Scientist: The target is a GNAT family acetyltransferase from Parvimonas: MIKLLTLEEIKNKKYEIAKIYKEVFKTDDSTADFLVTRIDESLGLNIIICGAFEEEKLIGFVYGVDFLKENWWAMQIDEKLPKGTDWYKNTFELNELAVLEKYQSKGYGKELMKCLIENFKGDKILLSTKKFENEKVINFYHKLGFKDLINPFEYPNGEYETSIVLYLNK

The starting minibinder is: MGKKFPKTPEEAIARLRELSPDSPESFEVQERDGKYYLFYFKDPLPPSTYEVTKEQFEEAKRLIEAL

A model of the two together, with the target as the first chain:
């Protein structure tokens, strides 16, 4: 089952979300605590979290927030954004998509993305992903209707690998 | 026990003053549109953003360059 989480459900499930993140991305408890803090700070930013459930257990999620000019990622890509569009109006930023390994390749990622696309506030979504050795993920987003916006994108200080910025206009 | 997540610009600067060169944490600074920002990174998540004063920005910039 796929469900858009209410603000109350987000508050109640943020620790489960962080545990899924920790497991999927092979991180530690301090990173999980950092994500909980980030979710709490985002409660006033039109946060959208969709959850995937098996037998009432959370097994995957997707979340995003308003794309704000003041955010680090916005600052990194700002000079490469095409002119003629106000990218800071009605624009959403996809932050994380994760499905527990046991439940991967079963369509949960696609259904989570559909839930996000149907429910976000605005008309544009931005995301980035690794450019190289990542064809399946890029194709996944293309099949959902995302298009290349900035390809390639190099982070100025090498914070992340060479990336591609994708966008969906709806 | 892990360190507390810095909640304010002052706490973030304090964390930066204590940072060793081999720490898994890192910081960046950026000026944009007449405003000054400090970013705190905890891999692999995107950084936390703090709007700082120009004085705090200049201190942070010096500390980062010294690492």
């Amino acid at each position: 089952m796929i469900k858009l989480l209410t603000l109350e459900e987000i508050k109640n499930k943020k620790y489960e979300i962080a545990k899924i993140y920790k497991e999927v991305f092979k991180t530690d408890d301090s990173t999980a605590d950092f994500l909980v803090t980030r979710i709490d700070e985002s409660l006033g930013l039109n946060i959208i979290i969709c959850g995937a459930f098996e037998e009432e257990k959370l097994i995957g999620f997707v979340y995003g927030v308003d794309f704000l000019k003041e955010n680090w990622w916005a600052m990194q890509i700002d000079e490469k954004l095409p002119k003629g569009t106000d990218w800071y109006k009605n624009t959403f930023e996809l932050n994380e998509l994760a499905v527990l390994e046991k439940y991967q390749s079963k369509g949960y990622g696609k259904e989570l993305m559909k839930c996000l696309i149907e429910n976000f506030k605005g008309d544009k979504i931005l995301l980035s992903t690794k450019k190289f050795e990542n064809e399946k993920v890029i194709n996944f987003y293309h099949k959902l209707g995302f298009k290349d916006l900035i390809n390639p994108f190099e982070y100025p200080n090498g914070e992340y690998e060479t990336s591609i910025v994708l966008y969906l206009n709806k | 026990m892990g360190k507390k997540f810095p909640k304010t610009p002052e706490e973030a600067i304090a964390r930066l003053r204590e940072l060793s060169p081999d720490s898994p944490e890192s910081f960046e600074v950026q000026e944009r549109d007449g405003k000054y920002y400090l970013f705190y990174f905890k891999d692999p998540l995107p950084p936390s953003t703090y709007e700082v004063t120009k004085e705090q920005f200049e201190e942070a910039k010096r500390l980062i360059e010294a690492l």

Colleague: All structures and effects here come from computational predictions of the interface, not from measurements.

Scientist: Binder F5, in a loop, rests against target F34 and T37. Any binding penalty from F5V?

Colleague: None predicted, and no bonus either. Valine reaches the same residues, so the ring seems dispensable. The starting design remains the parent, our best so far.

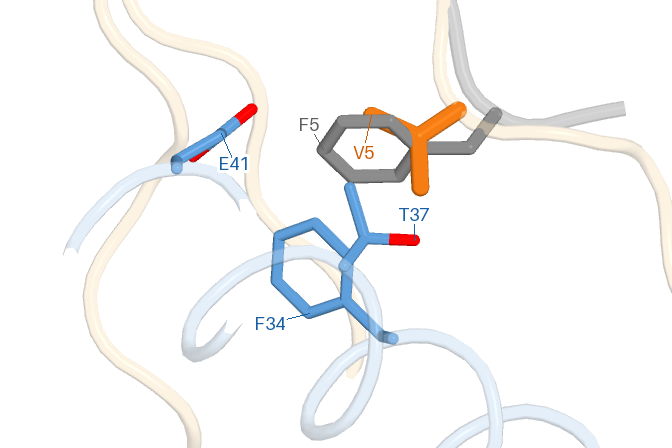
F5V beside target F34, T37 and E41, with the old side chain gray, the new one orange and target residues blue. Throughout, dashed lines are the polar contacts of just the one model drawn; the text goes by what most predictions agree on, which may be fewer bonds.

Scientist: F41, on the binder's second strand, packs against target W72 and E159, while loop residue P46 makes a backbone hydrogen bond to target R38. How does F41I+P46D change affinity?

Colleague: It probably lowers it. No reliable binding mode emerges. Losing either the aromatic surface or proline's rigidity could be responsible.

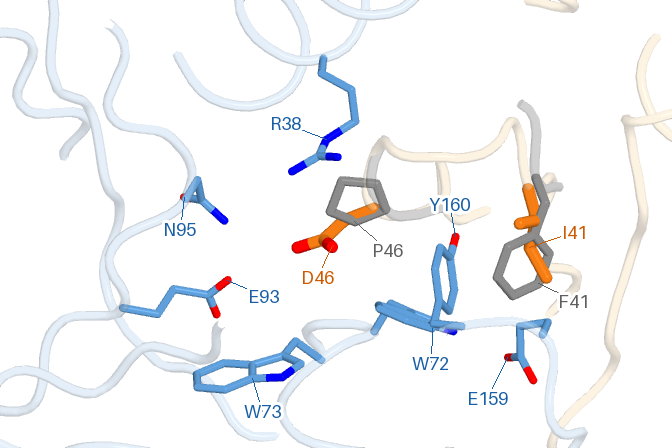
F41I+P46D near target R38, W72 and E159.

Scientist: F5L+F39Y changes F5 again, plus second-strand F39, which lies against target W72 and M75. Does this mutant lose affinity?

Colleague: Yes, a loss is predicted, and its placement is uncertain. Since valine is tolerated at 5, I suspect the tyrosine hydroxyl suits that greasy patch poorly, but neither substitution is tested alone.

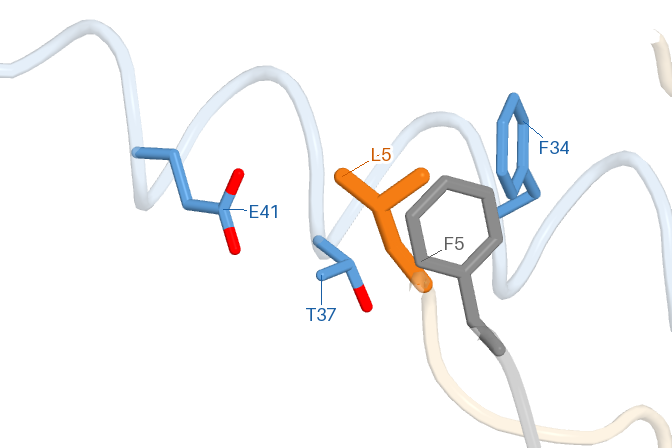
F5L near target F34, T37 and E41.

Scientist: Binder T49, on the third strand, only grazes target E70, N71 and W72. Any penalty from F41V+T49M?

Colleague: Yes, a predicted penalty, without a trustworthy docked structure. Valine may cover target W72 less well than phenylalanine, or methionine may crowd the edge.

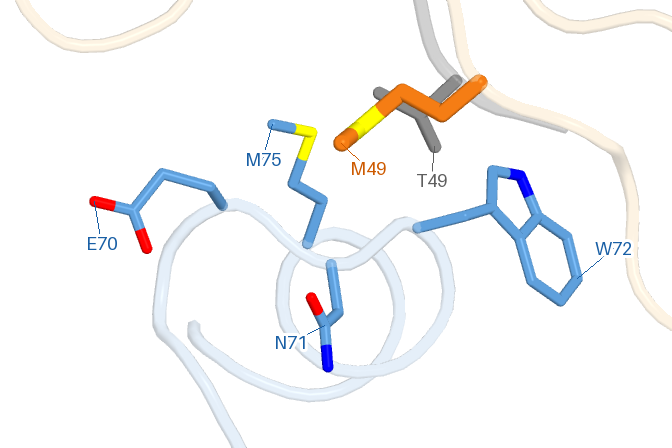
T49M near target E70, N71, W72 and M75.

Scientist: Binder loop residue D43 has a backbone hydrogen bond with target T31. How does D43L change affinity?

Colleague: It probably raises it greatly. Leucine packs against target E159 and Y160, and binder E28 picks up target N157, though the T31 bond goes and binder P44 leaves target T27. Replacing a carboxylate with a hydrophobic group likely suits a spot beside an acid and an aromatic ring. This becomes the parent.

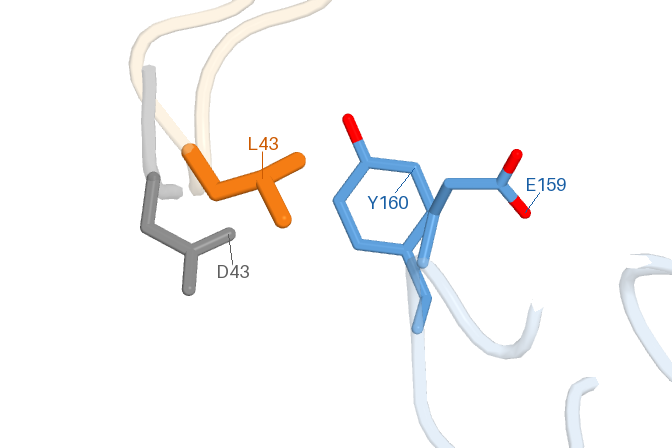
D43L with target E159 and Y160.

Scientist: The binder's second-strand Y40 touches target F34. Its loop residue P47 touches target W72 and hydrogen-bonds to target R38 through the backbone. Does Y40H+P47A lose affinity?

Colleague: No, predicted affinity is preserved, and the parent stays. Histidine still meets F34 and alanine keeps the backbone bond, which may be enough despite losing the W72 contact and binder E28's hold on target N157.

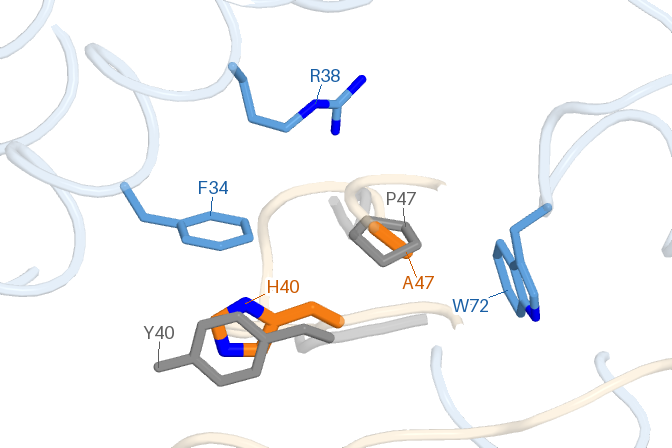
Y40H+P47A with target F34, R38 and W72.

Scientist: Back to binder F39, against target W72 and M75. Any penalty from F39K?

Colleague: Yes, a penalty is predicted. The binder docks differently, with lysine forming a salt bridge to target D28 and hydrogen bonds to target S30 and T31. The original hydrophobic patch probably accommodates a charge poorly.

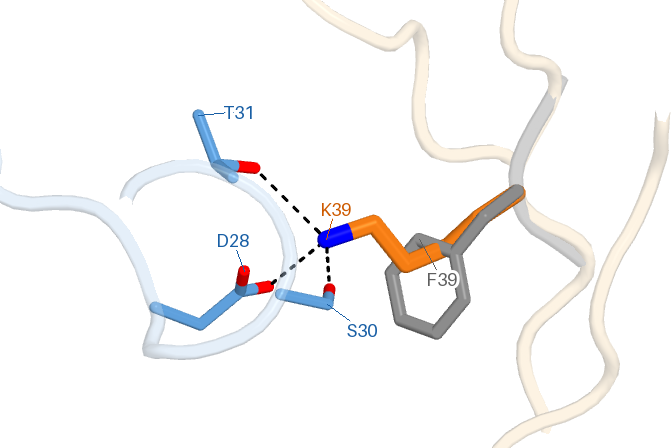
F39K with target D28, S30 and T31, the two designs superimposed.

Scientist: P24, in a binder loop, has no consistent target contact. How does P24E change affinity?

Colleague: It probably raises it, making this the parent. The contacts don't explain why: glutamate sits near the like-charged target D28, and binder K42 loses its hydrogen bond to target S30, although binder F5 gains target D33.

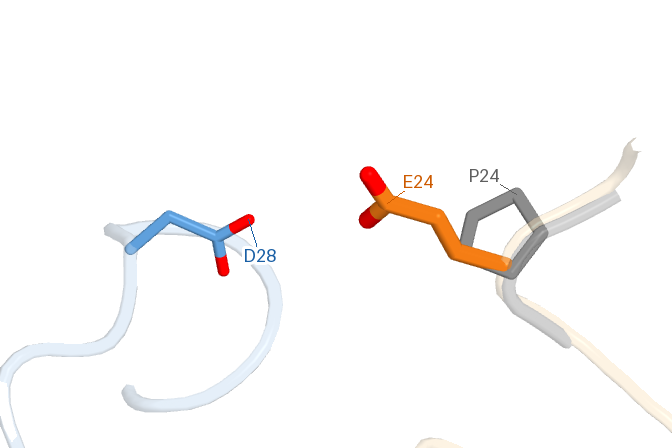
P24E near target D28.

Scientist: Binder T49 brushes target W72, and A66, in the binder's second helix, makes no lasting contact. Does T49I+A66E lose affinity?

Colleague: Yes, a great deal in the prediction. Isoleucine packs against target N71 and W72, while E66 stays clear. Hydrogen bonds vanish between binder E28 and target W72, and between binder P46 and target R38. Added bulk at 49 may unsettle its neighbors, though A66E could contribute.

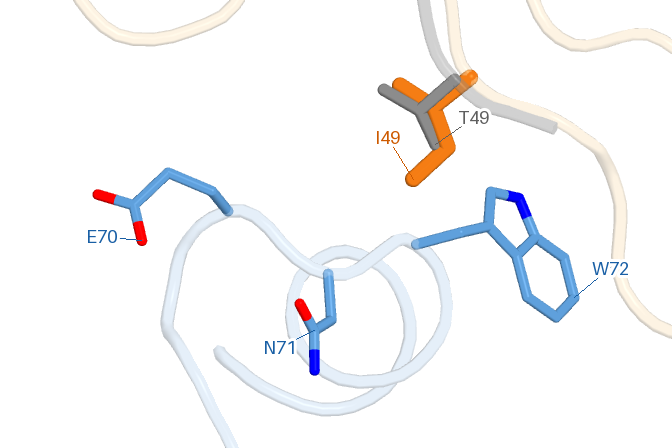
T49I with target E70, N71 and W72.

Scientist: Binder Y40 leans on target F34, and binder F41 on target W72 and E159. Any penalty from Y40W+F41L?

Colleague: Yes, a large predicted one, with no dependable placement. Every aliphatic replacement of F41 so far accompanies a loss, suggesting the ring matters, but each comes with a second substitution.

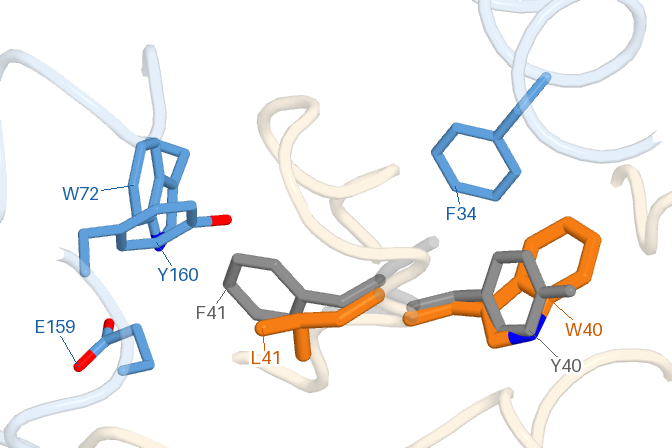
Y40W+F41L near target F34, W72, E159 and Y160.

Scientist: Q30, on the binder's first strand, packs against target M75 and hydrogen-bonds to target Q76. How does Q30M change affinity?

Colleague: It probably leaves it unchanged, so the parent stands. Methionine keeps the M75 contact without the hydrogen bond, which may therefore contribute little.

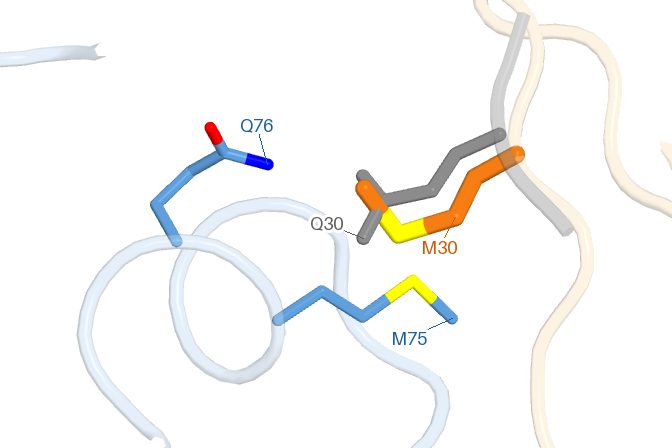
Q30M with target M75 and Q76.

Scientist: Binder loop residue L45 nestles among target Y21, T31, F34 and L35, its backbone bonded to target Y160. Does L45G lose affinity?

Colleague: Yes, a large loss is predicted, and no convincing complex forms. Glycine presumably empties that largely hydrophobic pocket and loosens the loop.

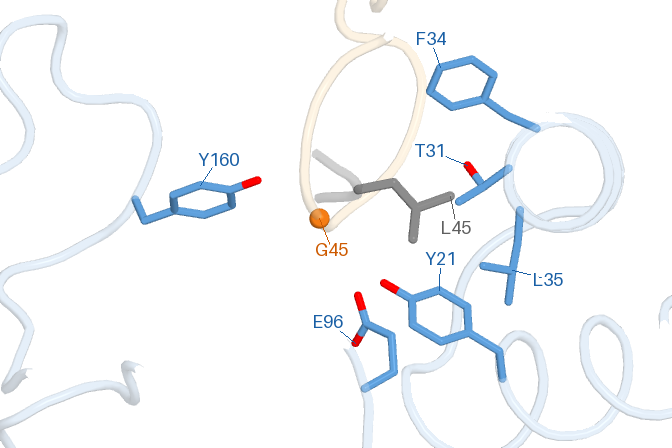
L45G superimposed on the parent, with target Y21, T31, F34, L35 and Y160.

Scientist: Y40M+P47F revisits binder Y40, on target F34, and binder P47, on target R38 and W72. Any penalty?

Colleague: Yes, a heavy predicted penalty. Methionine retains F34, but phenylalanine lies against F34 and R38, giving up the backbone bond and W72. As the alanine mutant keeps that bond and holds its ground, 47 may need a compact residue, though Y40M could share the blame.

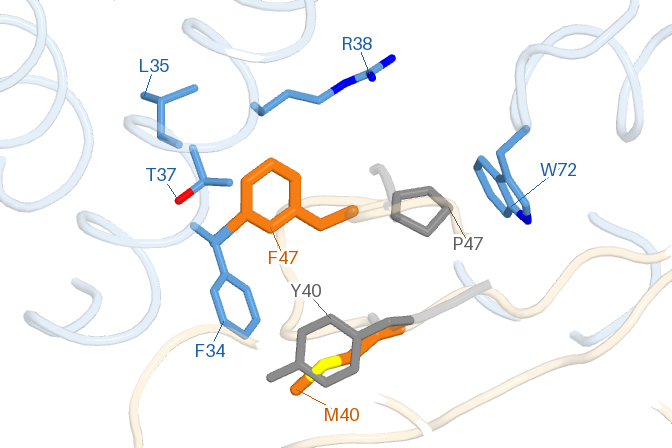
Y40M+P47F with target F34, R38 and W72.

Scientist: Binder loop residue K3 has no stable contact, and F5 now touches target D33, F34 and T37. How does K3H+F5W change affinity?

Colleague: It probably lowers it. Histidine reaches target S30, while tryptophan keeps F34 and T37 but loses D33. The larger ring may fit awkwardly, but the two effects can't be separated.

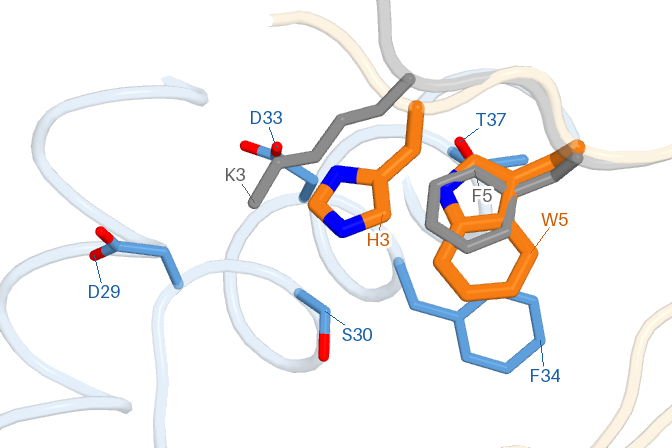
K3H+F5W with target S30, D33, F34 and T37.

Scientist: K3R+S48L changes that free lysine and the binder's third-strand S48, which hydrogen-bonds to target E41. Does it lose affinity?

Colleague: No, it gains predicted affinity and becomes the parent. Arginine finds no steady partner. Leucine trades the hydrogen bond for packing against target F34, T37 and R38, and binder P46 also settles against R38. Covering more of that helix plausibly helps, though leucine isn't tested alone.

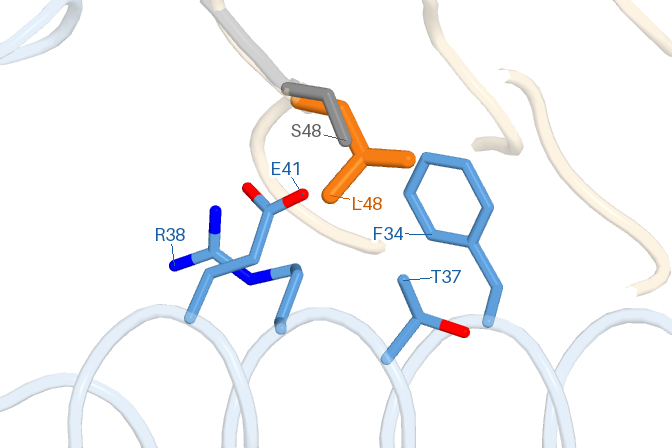
S48L with target F34, T37, R38 and E41.

Scientist: Q30R+L48S removes that leucine from the helix and changes the glutamine touching target M75 and Q76. Any penalty?

Colleague: None predicted, and no bonus, so the parent keeps Q30 and L48. Serine regains target E41, while arginine packs against M75 and hydrogen-bonds to its backbone. Either arginine compensates, or leucine matters less than its contacts suggest.

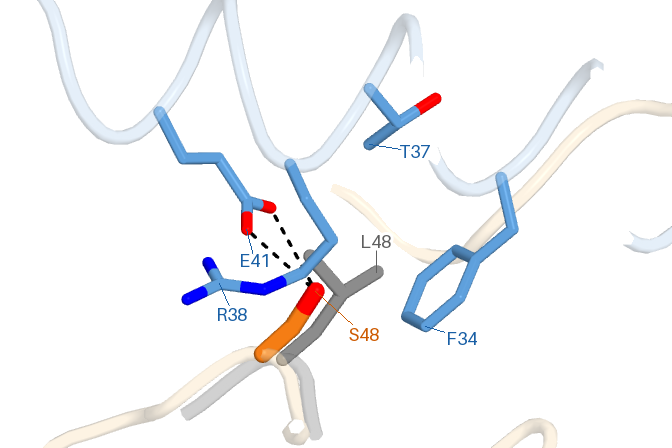
L48S with target F34, T37, R38 and E41.

Scientist: Binder P44 touches target T27 and, like its pocket-filling neighbor L45, has a backbone bond to target Y160. How does P44L+L45A change affinity?

Colleague: It probably lowers it sharply, leaving no credible binding mode. As with glycine, shortening L45 likely vacates the pocket, and losing proline may add to the damage.

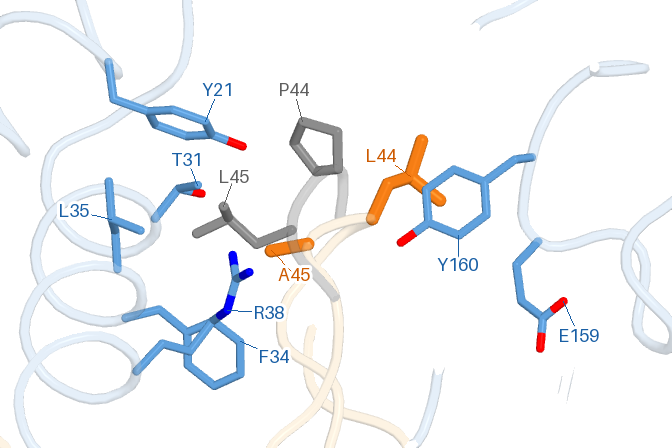
P44L+L45A near target Y21, T31, F34, L35 and Y160.

Scientist: The binder's first-strand R32 packs against target M75 and forms a salt bridge with target D78. Its loop residue K42 touches target S30, T31 and F34. Does R32Y+K42L lose affinity?

Colleague: No, a gain is predicted, and both carry forward. Tyrosine keeps M75 and hydrogen-bonds to D78, while leucine keeps S30 and F34. Binder R3 now bonds to target S30 and D33, and binder P46 reaches target W72. Uncharged side chains may suit M75 and F34 better, but credit can't be divided.

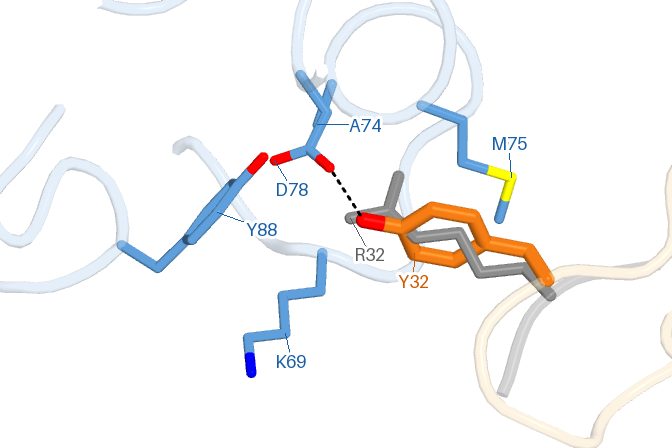
R32Y with target K69, M75, D78 and Y88.

Scientist: Which design comes out best overall?

Colleague: That mutant, carrying K3R+P24E+R32Y+K42L+D43L+S48L. It has a confidently modelled interface and is predicted to bind far better than the start: MGRKFPKTPEEAIARLRELSPDSEESFEVQEYDGKYYLFYFLLPLPPLTYEVTKEQFEEAKRLIEAL

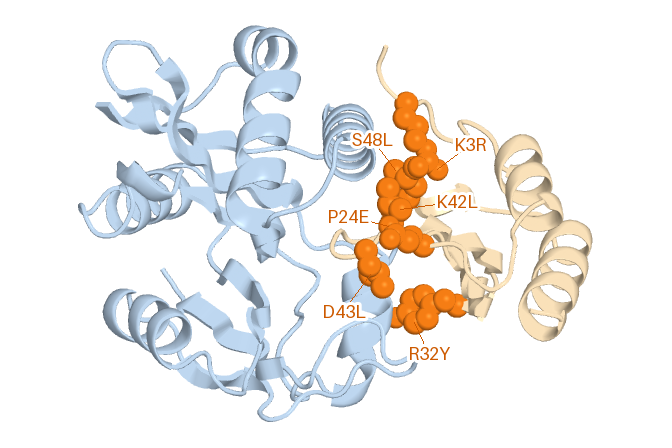
The final complex, with the target pale blue, the binder pale orange and side chains that differ from the start as orange spheres.

Scientist: So what does this target want from a binder?

Colleague: The predictions favor a hydrophobic loop flanked by aromatic strand residues. Binder L45 fills the pocket of target Y21, T31, F34 and L35, and L43 against target Y160 brings the clearest gain. Binder F39 covers target W72 and M75, and F41 probably needs its ring beside W72 too. The backbone at binder 46 and 47 should stay bonded to target R38.

Tyrosine at binder 32 and leucines at 42 and 48 are favored, though only on evidence from paired substitutions, and glutamate at 24 helps for unclear reasons. Positions 5 and 30 allow some variety. The predictions argue against shrinking L45 or putting lysine at 39 and, less certainly, against aliphatic residues at 41 or extra bulk at 5, 47 and 49.